# Designing a minibinder for a clostridial DRTGG domain-containing protein

The target is a DRTGG domain-containing protein from Clostridia.

Target sequence: MKVSQIAQILRAEVRCGEENLDLDISYAVASDMMSDVLVCNDADRLLITGLCTVHTVLTAQILDLRAVVFVRSKRPTPEMIEVAQQNGIAILCTDMSMYNACGELYKHGMKGRARPDGTD

Starting binder: SFLDEMEREYREDIAEFQGLDELADVKYVQNEARYARDMAAALGAGSLAAIRRVERWYRDMRRNYHQVKRNIAGLIVLKRRELRAAQRLNQ

A model of the two together, with the target as the first chain:
Amino acid sequence: MKVSQIAQILRAEVRCGEENLDLDISYAVASDMMSDVLVCNDADRLLITGLCTVHTVLTAQILDLRAVVFVRSKRPTPEMIEVAQQNGIAILCTDMSMYNACGELYKHGMKGRARPDGTD
Amino acid sequence: SFLDEMEREYREDIAEFQGLDELADVKYVQNEARYARDMAAALGAGSLAAIRRVERWYRDMRRNYHQVKRNIAGLIVLKRRELRAAQRLNQ
């Protein structure tokens, strides 16, 4: 699924990283706990979160994530946008709740990824 | 006080950025191990295309690592300046 399609499905505002709208995203992870995000090793995933801080954007950069969705009308600061923009991270903002955002993407065929040991 | 609270917040931000700096190093070490495995597999298969993919990935990974280290260092410098300014006002 393209980042541009994700933005359309979520009715999301693209705040930066427009050069990556044509990238393919294979699966999504939704969490407000960055420890849950750290257990996934693939760079072609989407992070869906309500934790709208510069710490979140730096974590995304460290994990080489290409896109982040902020839910519940959260809006990143100019500092967060600058970091994301310098690193080519697409930032999407939606008014949807995390549950509704996950649900809409799941309905359109974006799945979560099972952990290697089968626990998720 | 307001100044005491500002100093505490700046110290917490610095500690969080230092934690991310350490996380970047942990991830880099993991990625070096991944490089070694993926290159061994590519060489064993005799696949020039696989070798080129692993090398491109490694180059991009190193670039990302160095850029994230620069970003974190810059944020720490900025927060240390803010902390020093707050400390001077609080004295």
């Amino acid at each position: 699924m393209k980042v541009s399609q994700i933005a359309q499905i979520l009715r999301a505002e693209v705040r930066c990283g427009e050069e990556n709208l044509d990238l393919d995203i294979s699966y999504a992870v939704a969490s407000d706990m960055m420890s849950d995000v750290l257990v996934c090793n693939d760079a072609d995933r989407l992070l869906i979160t309500g934790l709208c801080t510069v710490h979140t954007v730096l974590t995304a950069q460290i994990l080489d994530l290409r896109a982040v969705v902020f839910v519940r009308s959260k809006r990143p600061t100019p500092e967060m946008i600058e970091v994301a923009q310098q690193n080519g991270i697409a930032i999407l903002c939606t008014d949807m709740s995390m549950y509704n955002a996950c649900g809409e993407l799941y309905k359109h065929g974006m799945k979560g990824r099972a952990r290697p040991d089968g626990t998720d | 006080s307001f100044l005491d609270e500002m100093e505490r917040e700046y110290r917490e931000d610095i500690a969080e950025f230092q934690g991310l700096d350490e996380l970047a190093d942990v991830k880099y070490v993991q990625n070096e191990a991944r490089y070694a495995r993926d290159m061994a597999a590519a060489l064993g298969a005799g696949s020039l295309a696989a070798i080129r993919r692993v090398e491109r990935w490694y180059r991009d990974m190193r670039r990302n690592y160095h850029q994230v280290k620069r970003n974190i260092a810059g944020l720490i410098v900025l927060k240390r300046r803010e902390l020093r300014a707050a400390q001077r006002l609080n004295q």

All structures and mutation effects described here come from computation, and none has been measured experimentally.

## The edges of the interface

What happens with phenylalanine in place of Lys27, a residue in the binder's first helix that hydrogen-bonds to target Asn41 and rests against Ile62?

Prediction: The mutation is expected to make little difference, so the starting design remains the current lead. Phe27 contacts target Leu38, Ile62 and Leu63, but the hydrogen bond disappears and binder Leu23 loses touch with Ile62. The gains and losses may cancel.

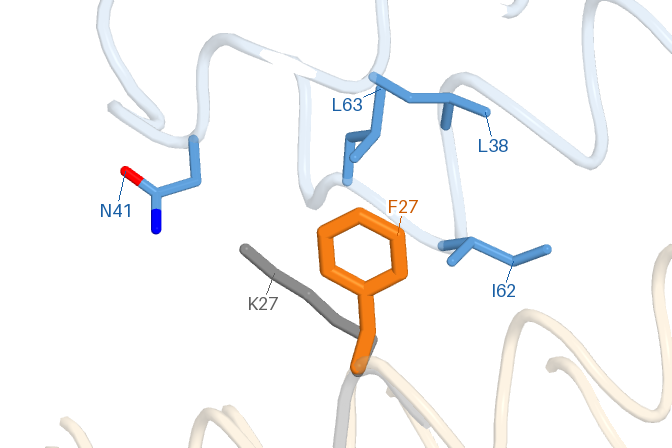
Phenylalanine (orange) in place of binder Lys27 (gray), with target Leu38, Asn41, Ile62 and Leu63 in blue. The close-ups each come from a single predicted structure, whose polar contacts are dashed; a bond that most other predictions lack is treated as absent in the text.

What about histidine in place of Gln67, which sits in the binder's second helix and only grazes target Gln61, Gln86 and Asn87?

Prediction: This is expected to hurt greatly, and the variant has no reliable modelled position on the target. A rigid ring may fit poorly beside these polar residues.

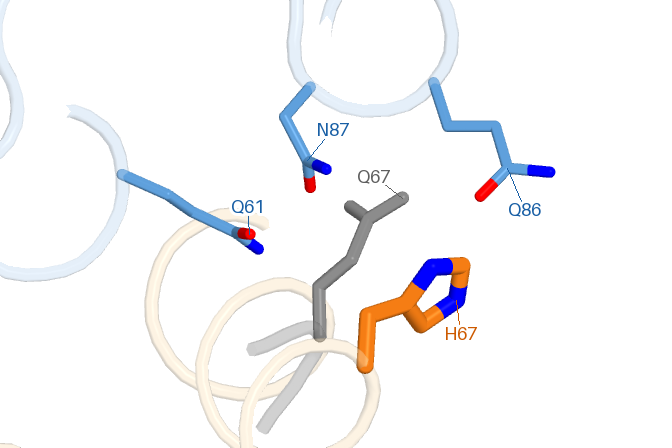
Histidine in place of binder Gln67, with target Gln61, Gln86 and Asn87.

How does tyrosine fare in place of Gln67, beside the same lightly touched target residues?

Prediction: It too is expected to hurt badly, and no dependable complex emerges. Glutamine's faint contacts do not explain so large a loss, though its slim, neutral side chain may suit the space.

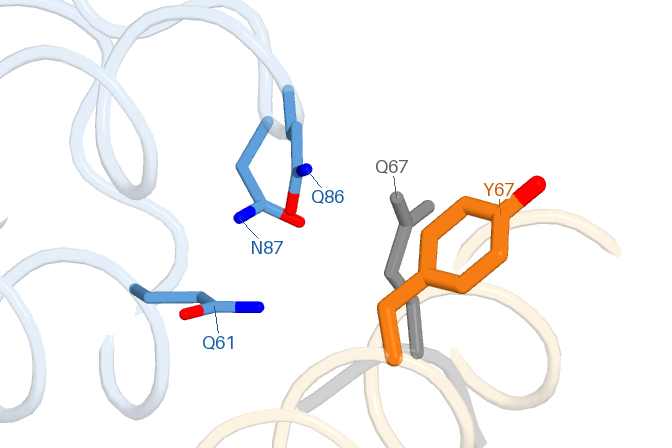
Tyrosine in place of binder Gln67, with target Gln61, Gln86 and Asn87.

What does arginine do in place of Lys79, a second-helix residue with no lasting target contact?

Prediction: Arginine is expected to help, and this variant becomes the current lead. Binder Arg79 forms a salt bridge with target Glu79. The charge is unchanged, so the gain probably reflects arginine's longer reach and broader hydrogen-bonding tip.

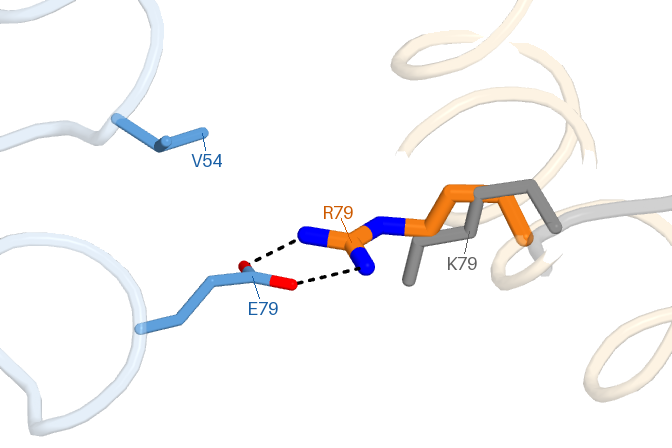
Arginine in place of binder Lys79, with target Val54 and Glu79.

## The first helix's contact face

What follows from aspartate in place of binder Leu20, which nestles against target His55, Leu58 and Ile62?

Prediction: The mutation is expected to hurt severely, leaving the binder's placement uncertain. Burying a charge against this largely nonpolar patch would mean stripping away its water with little compensation, a likely cause.

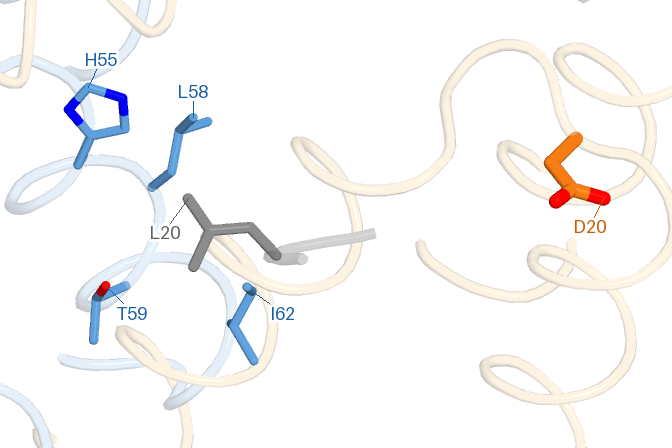
Aspartate in place of binder Leu20, overlaid on the earlier design's pose, with target His55, Leu58, Thr59 and Ile62.

And asparagine in place of Leu20, facing the same patch?

Prediction: Asparagine is also expected to hurt greatly, again without a reliable pose. Since it is neutral, charge alone cannot explain both results. Losing leucine's hydrophobic surface could.

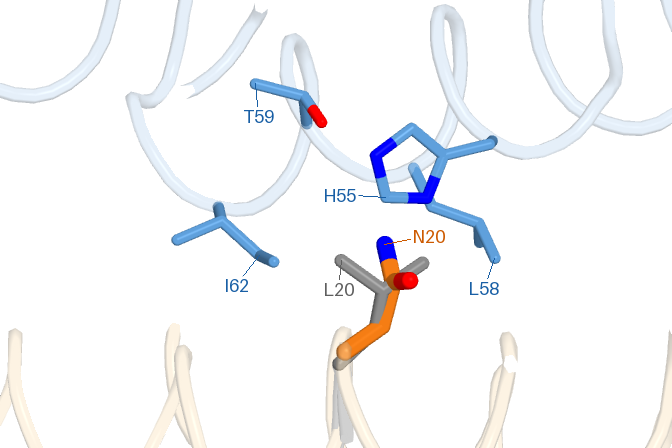
Asparagine in place of binder Leu20, with target His55, Leu58, Thr59 and Ile62.

What if the binder has histidine in place of Phe17, which touches target Val54 and Leu58, and glycine in place of Ala24, which touches target Ile62?

Prediction: Together they are expected to hurt badly, and the complex cannot be modelled with confidence. Histidine is more polar than phenylalanine, while glycine removes a methyl group and can loosen a helix. Either or both may be responsible.

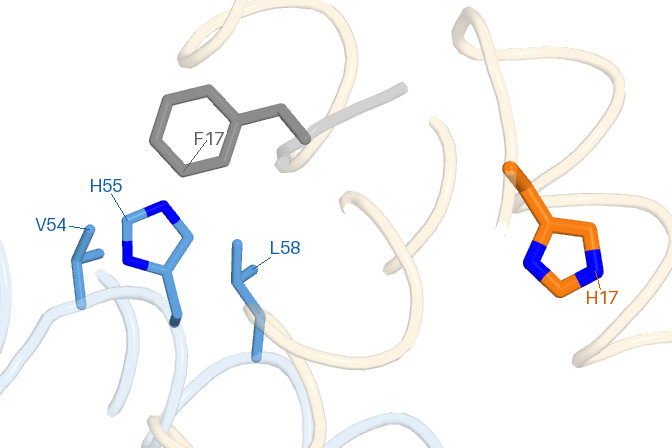
Histidine in place of binder Phe17, overlaid on the earlier design's pose, with target Val54, His55 and Leu58.

How does tryptophan do in place of Phe17, against target Val54 and Leu58?

Prediction: The effect is expected to be roughly neutral, and the mutation is not kept. Trp17 preserves both contacts, suggesting that another large hydrophobic ring serves here. Elsewhere, binder Asn64 meets target Asp64 and binder Asn71 gains a hydrogen bond to target Asn87, while binder Leu23 leaves target Ile62.

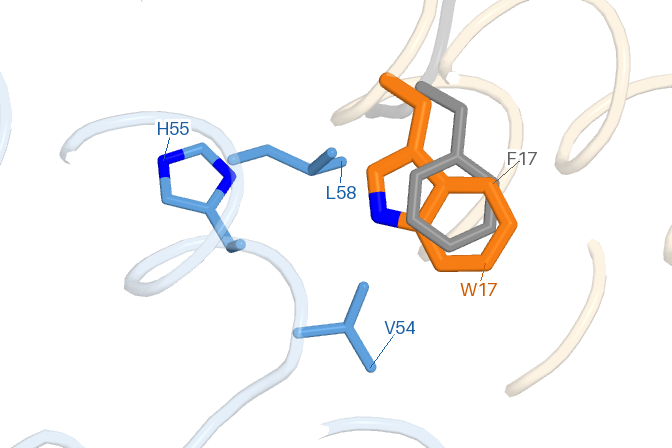
Tryptophan in place of binder Phe17, with target Val54, His55 and Leu58.

## In and around the two-helix contact surface

What comes of arginine in place of both His66 and Glu82, second-helix residues that make no consistent contact with the target?

Prediction: The pair is expected to help, and both join Arg79 in the current lead. Neither arginine engages the target steadily, so the contacts do not explain the gain, and neither can be credited alone.

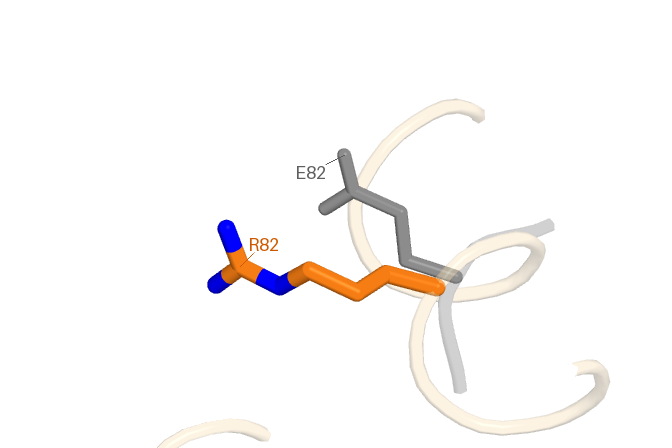
Arginine in place of binder Glu82, with no target residue near enough to show.

What about valine in place of both binder Phe17, which lies on target Val54 and Leu58, and binder Leu78, which just brushes target Glu79?

Prediction: This variant is expected to hurt binding greatly. Val17 touches only target His55, and Val78 has no lasting contact. Losing the ring's coverage of Val54 and Leu58 is a plausible cause, but the two effects cannot be separated.

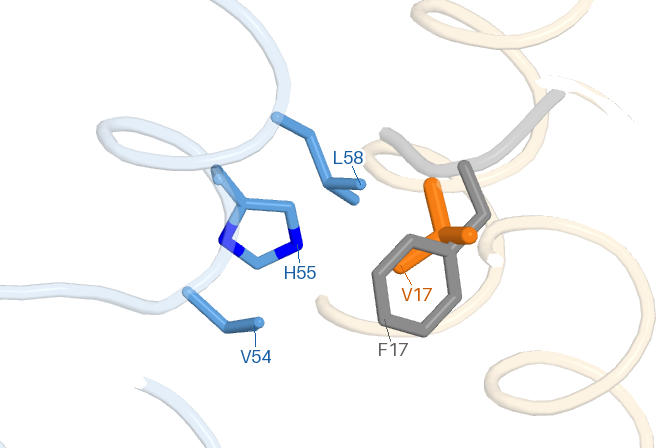
Valine in place of binder Phe17, with target Val54, His55 and Leu58.

What is the effect of glutamine in place of Val68, where the second helix presses against target Gln61 and Ile62?

Prediction: Glutamine is expected to hurt severely, with no trustworthy placement of the binder. A longer, polar side chain probably fits poorly where compact valine meets Ile62.

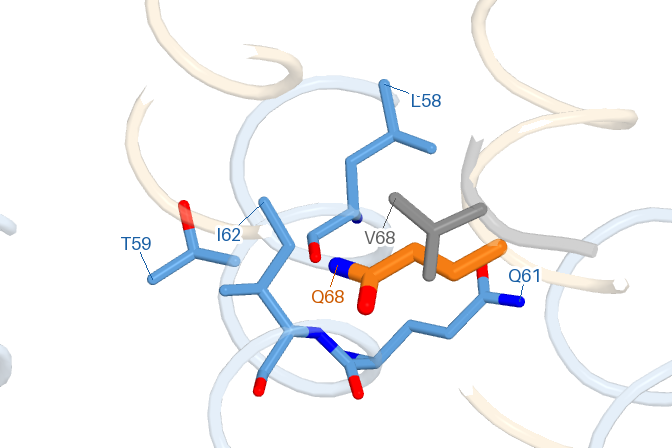
Glutamine in place of binder Val68, overlaid on the earlier design's pose, with target Leu58, Thr59, Gln61 and Ile62.

And histidine in place of Val68, against those same target residues, Gln61 and Ile62?

Prediction: It is likewise expected to hurt greatly, and the pose is again uncertain. Both replacements are larger and more polar than valine, so size, polarity or both may matter.

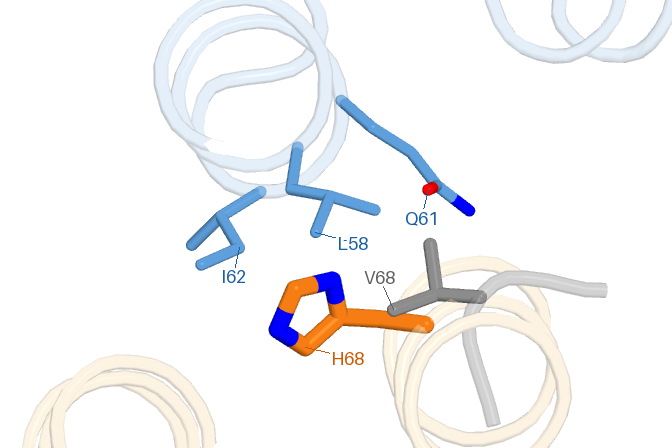
Histidine in place of binder Val68, with target Leu58, Gln61 and Ile62.

What happens with arginine in place of both binder Glu16, which leans on target His55, and binder Gln67, which hydrogen-bonds to target Gln86 in the current lead?

Prediction: The combination is expected to hurt badly and yields no convincing complex. This fits the earlier sensitivity of Gln67, although reversing the charge beside His55 could also contribute.

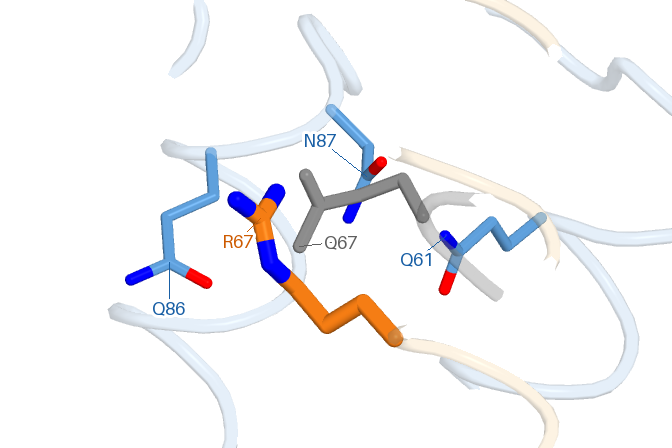
Arginine in place of binder Gln67, with target Gln61, Gln86 and Asn87.

How does phenylalanine fare in place of Leu75, a second-helix residue now touching target Val54, Leu58 and Glu79?

Prediction: The mutation is expected to help and is carried into the current lead. Phe75 keeps those contacts and also reaches target Val83, so the larger ring probably covers the nonpolar surface more fully.

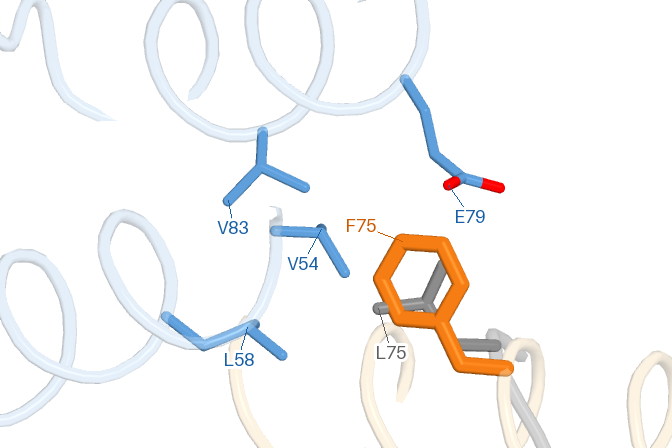
Phenylalanine in place of binder Leu75, with target Val54, Leu58, Glu79 and Val83.

What does glutamate do in place of Asp60, a second-helix residue without a regular partner on the target?

Prediction: Little change is expected, and the current lead keeps Asp60. Glu60 carries the same charge and also finds no steady partner, which may be why.

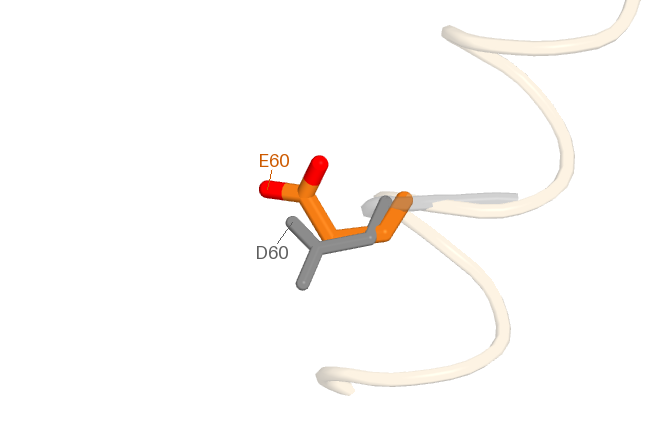
Glutamate in place of binder Asp60, with no target residue near enough to show.

What if the first helix has phenylalanine in place of Leu20, which contacts target His55, Leu58 and Ile62, and valine in place of Ala24, which also contacts Ile62?

Prediction: The pair is expected to hurt greatly and is not kept. Phe20 trades target Ile62 for Thr59, while Val24 still touches Ile62. Binder Lys27 gains contact with target Leu38 and hydrogen bonds to the backbone of Leu38 and Cys40. However, binder Glu16, Phe17 and Leu23 lose target His55, Leu58 and Ile62, respectively. Extra bulk at either position may shift the helix.

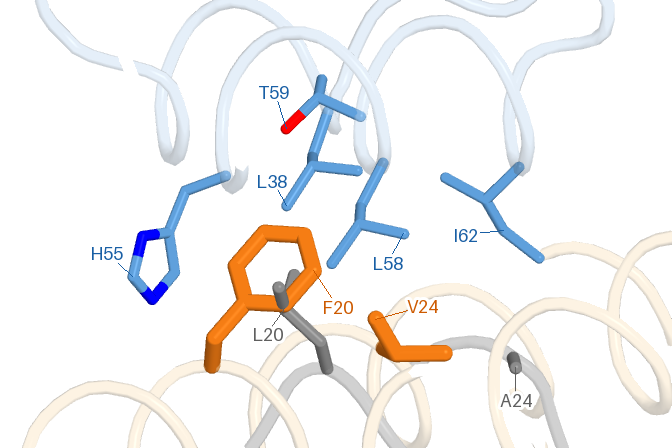
Phenylalanine and valine in place of binder Leu20 and Ala24, with target Leu38, His55, Leu58, Thr59 and Ile62.

## The whole interface

The best design has arginine in place of His66, Lys79 and Glu82, and phenylalanine in place of Leu75. It is predicted to be far better than the starting binder, and its interface is modelled with confidence.

Final sequence: SFLDEMEREYREDIAEFQGLDELADVKYVQNEARYARDMAAALGAGSLAAIRRVERWYRDMRRNYRQVKRNIAGFIVLRRRRLRAAQRLNQ

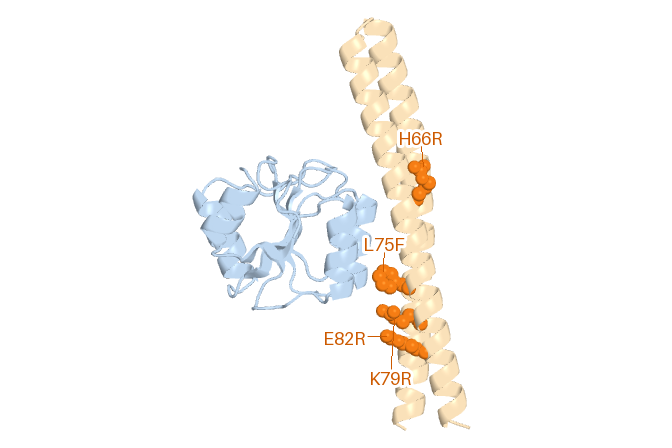
The final complex, with the target pale blue, the binder pale orange and the mutated side chains as orange spheres.

The predictions favor a closely fitted hydrophobic face over target Val54, Leu58 and Ile62. On the binder, that means a large hydrophobic ring at position 17, leucine at 20, compact valine at 68, and phenylalanine at 75 to reach target Val83. Binder Leu23, Ala24 and Ile72 complete the face, while position 27 accepts lysine or phenylalanine.

Around it, the favored design uses polar side chains. Binder Asn64 hydrogen-bonds to target Asn87 and the Gln61 backbone, binder Asn71 to target Gln61 and Gln86, and binder Arg79 pairs with target Glu79. The predictions also favor keeping binder Gln67 and adding Arg66 and Arg82 together.

They argue against polar replacements at binder positions 20 and 68, and against rings at 67. On the less certain evidence of paired mutations, they also discourage shrinking Phe17 or enlarging Leu20 and Ala24 together.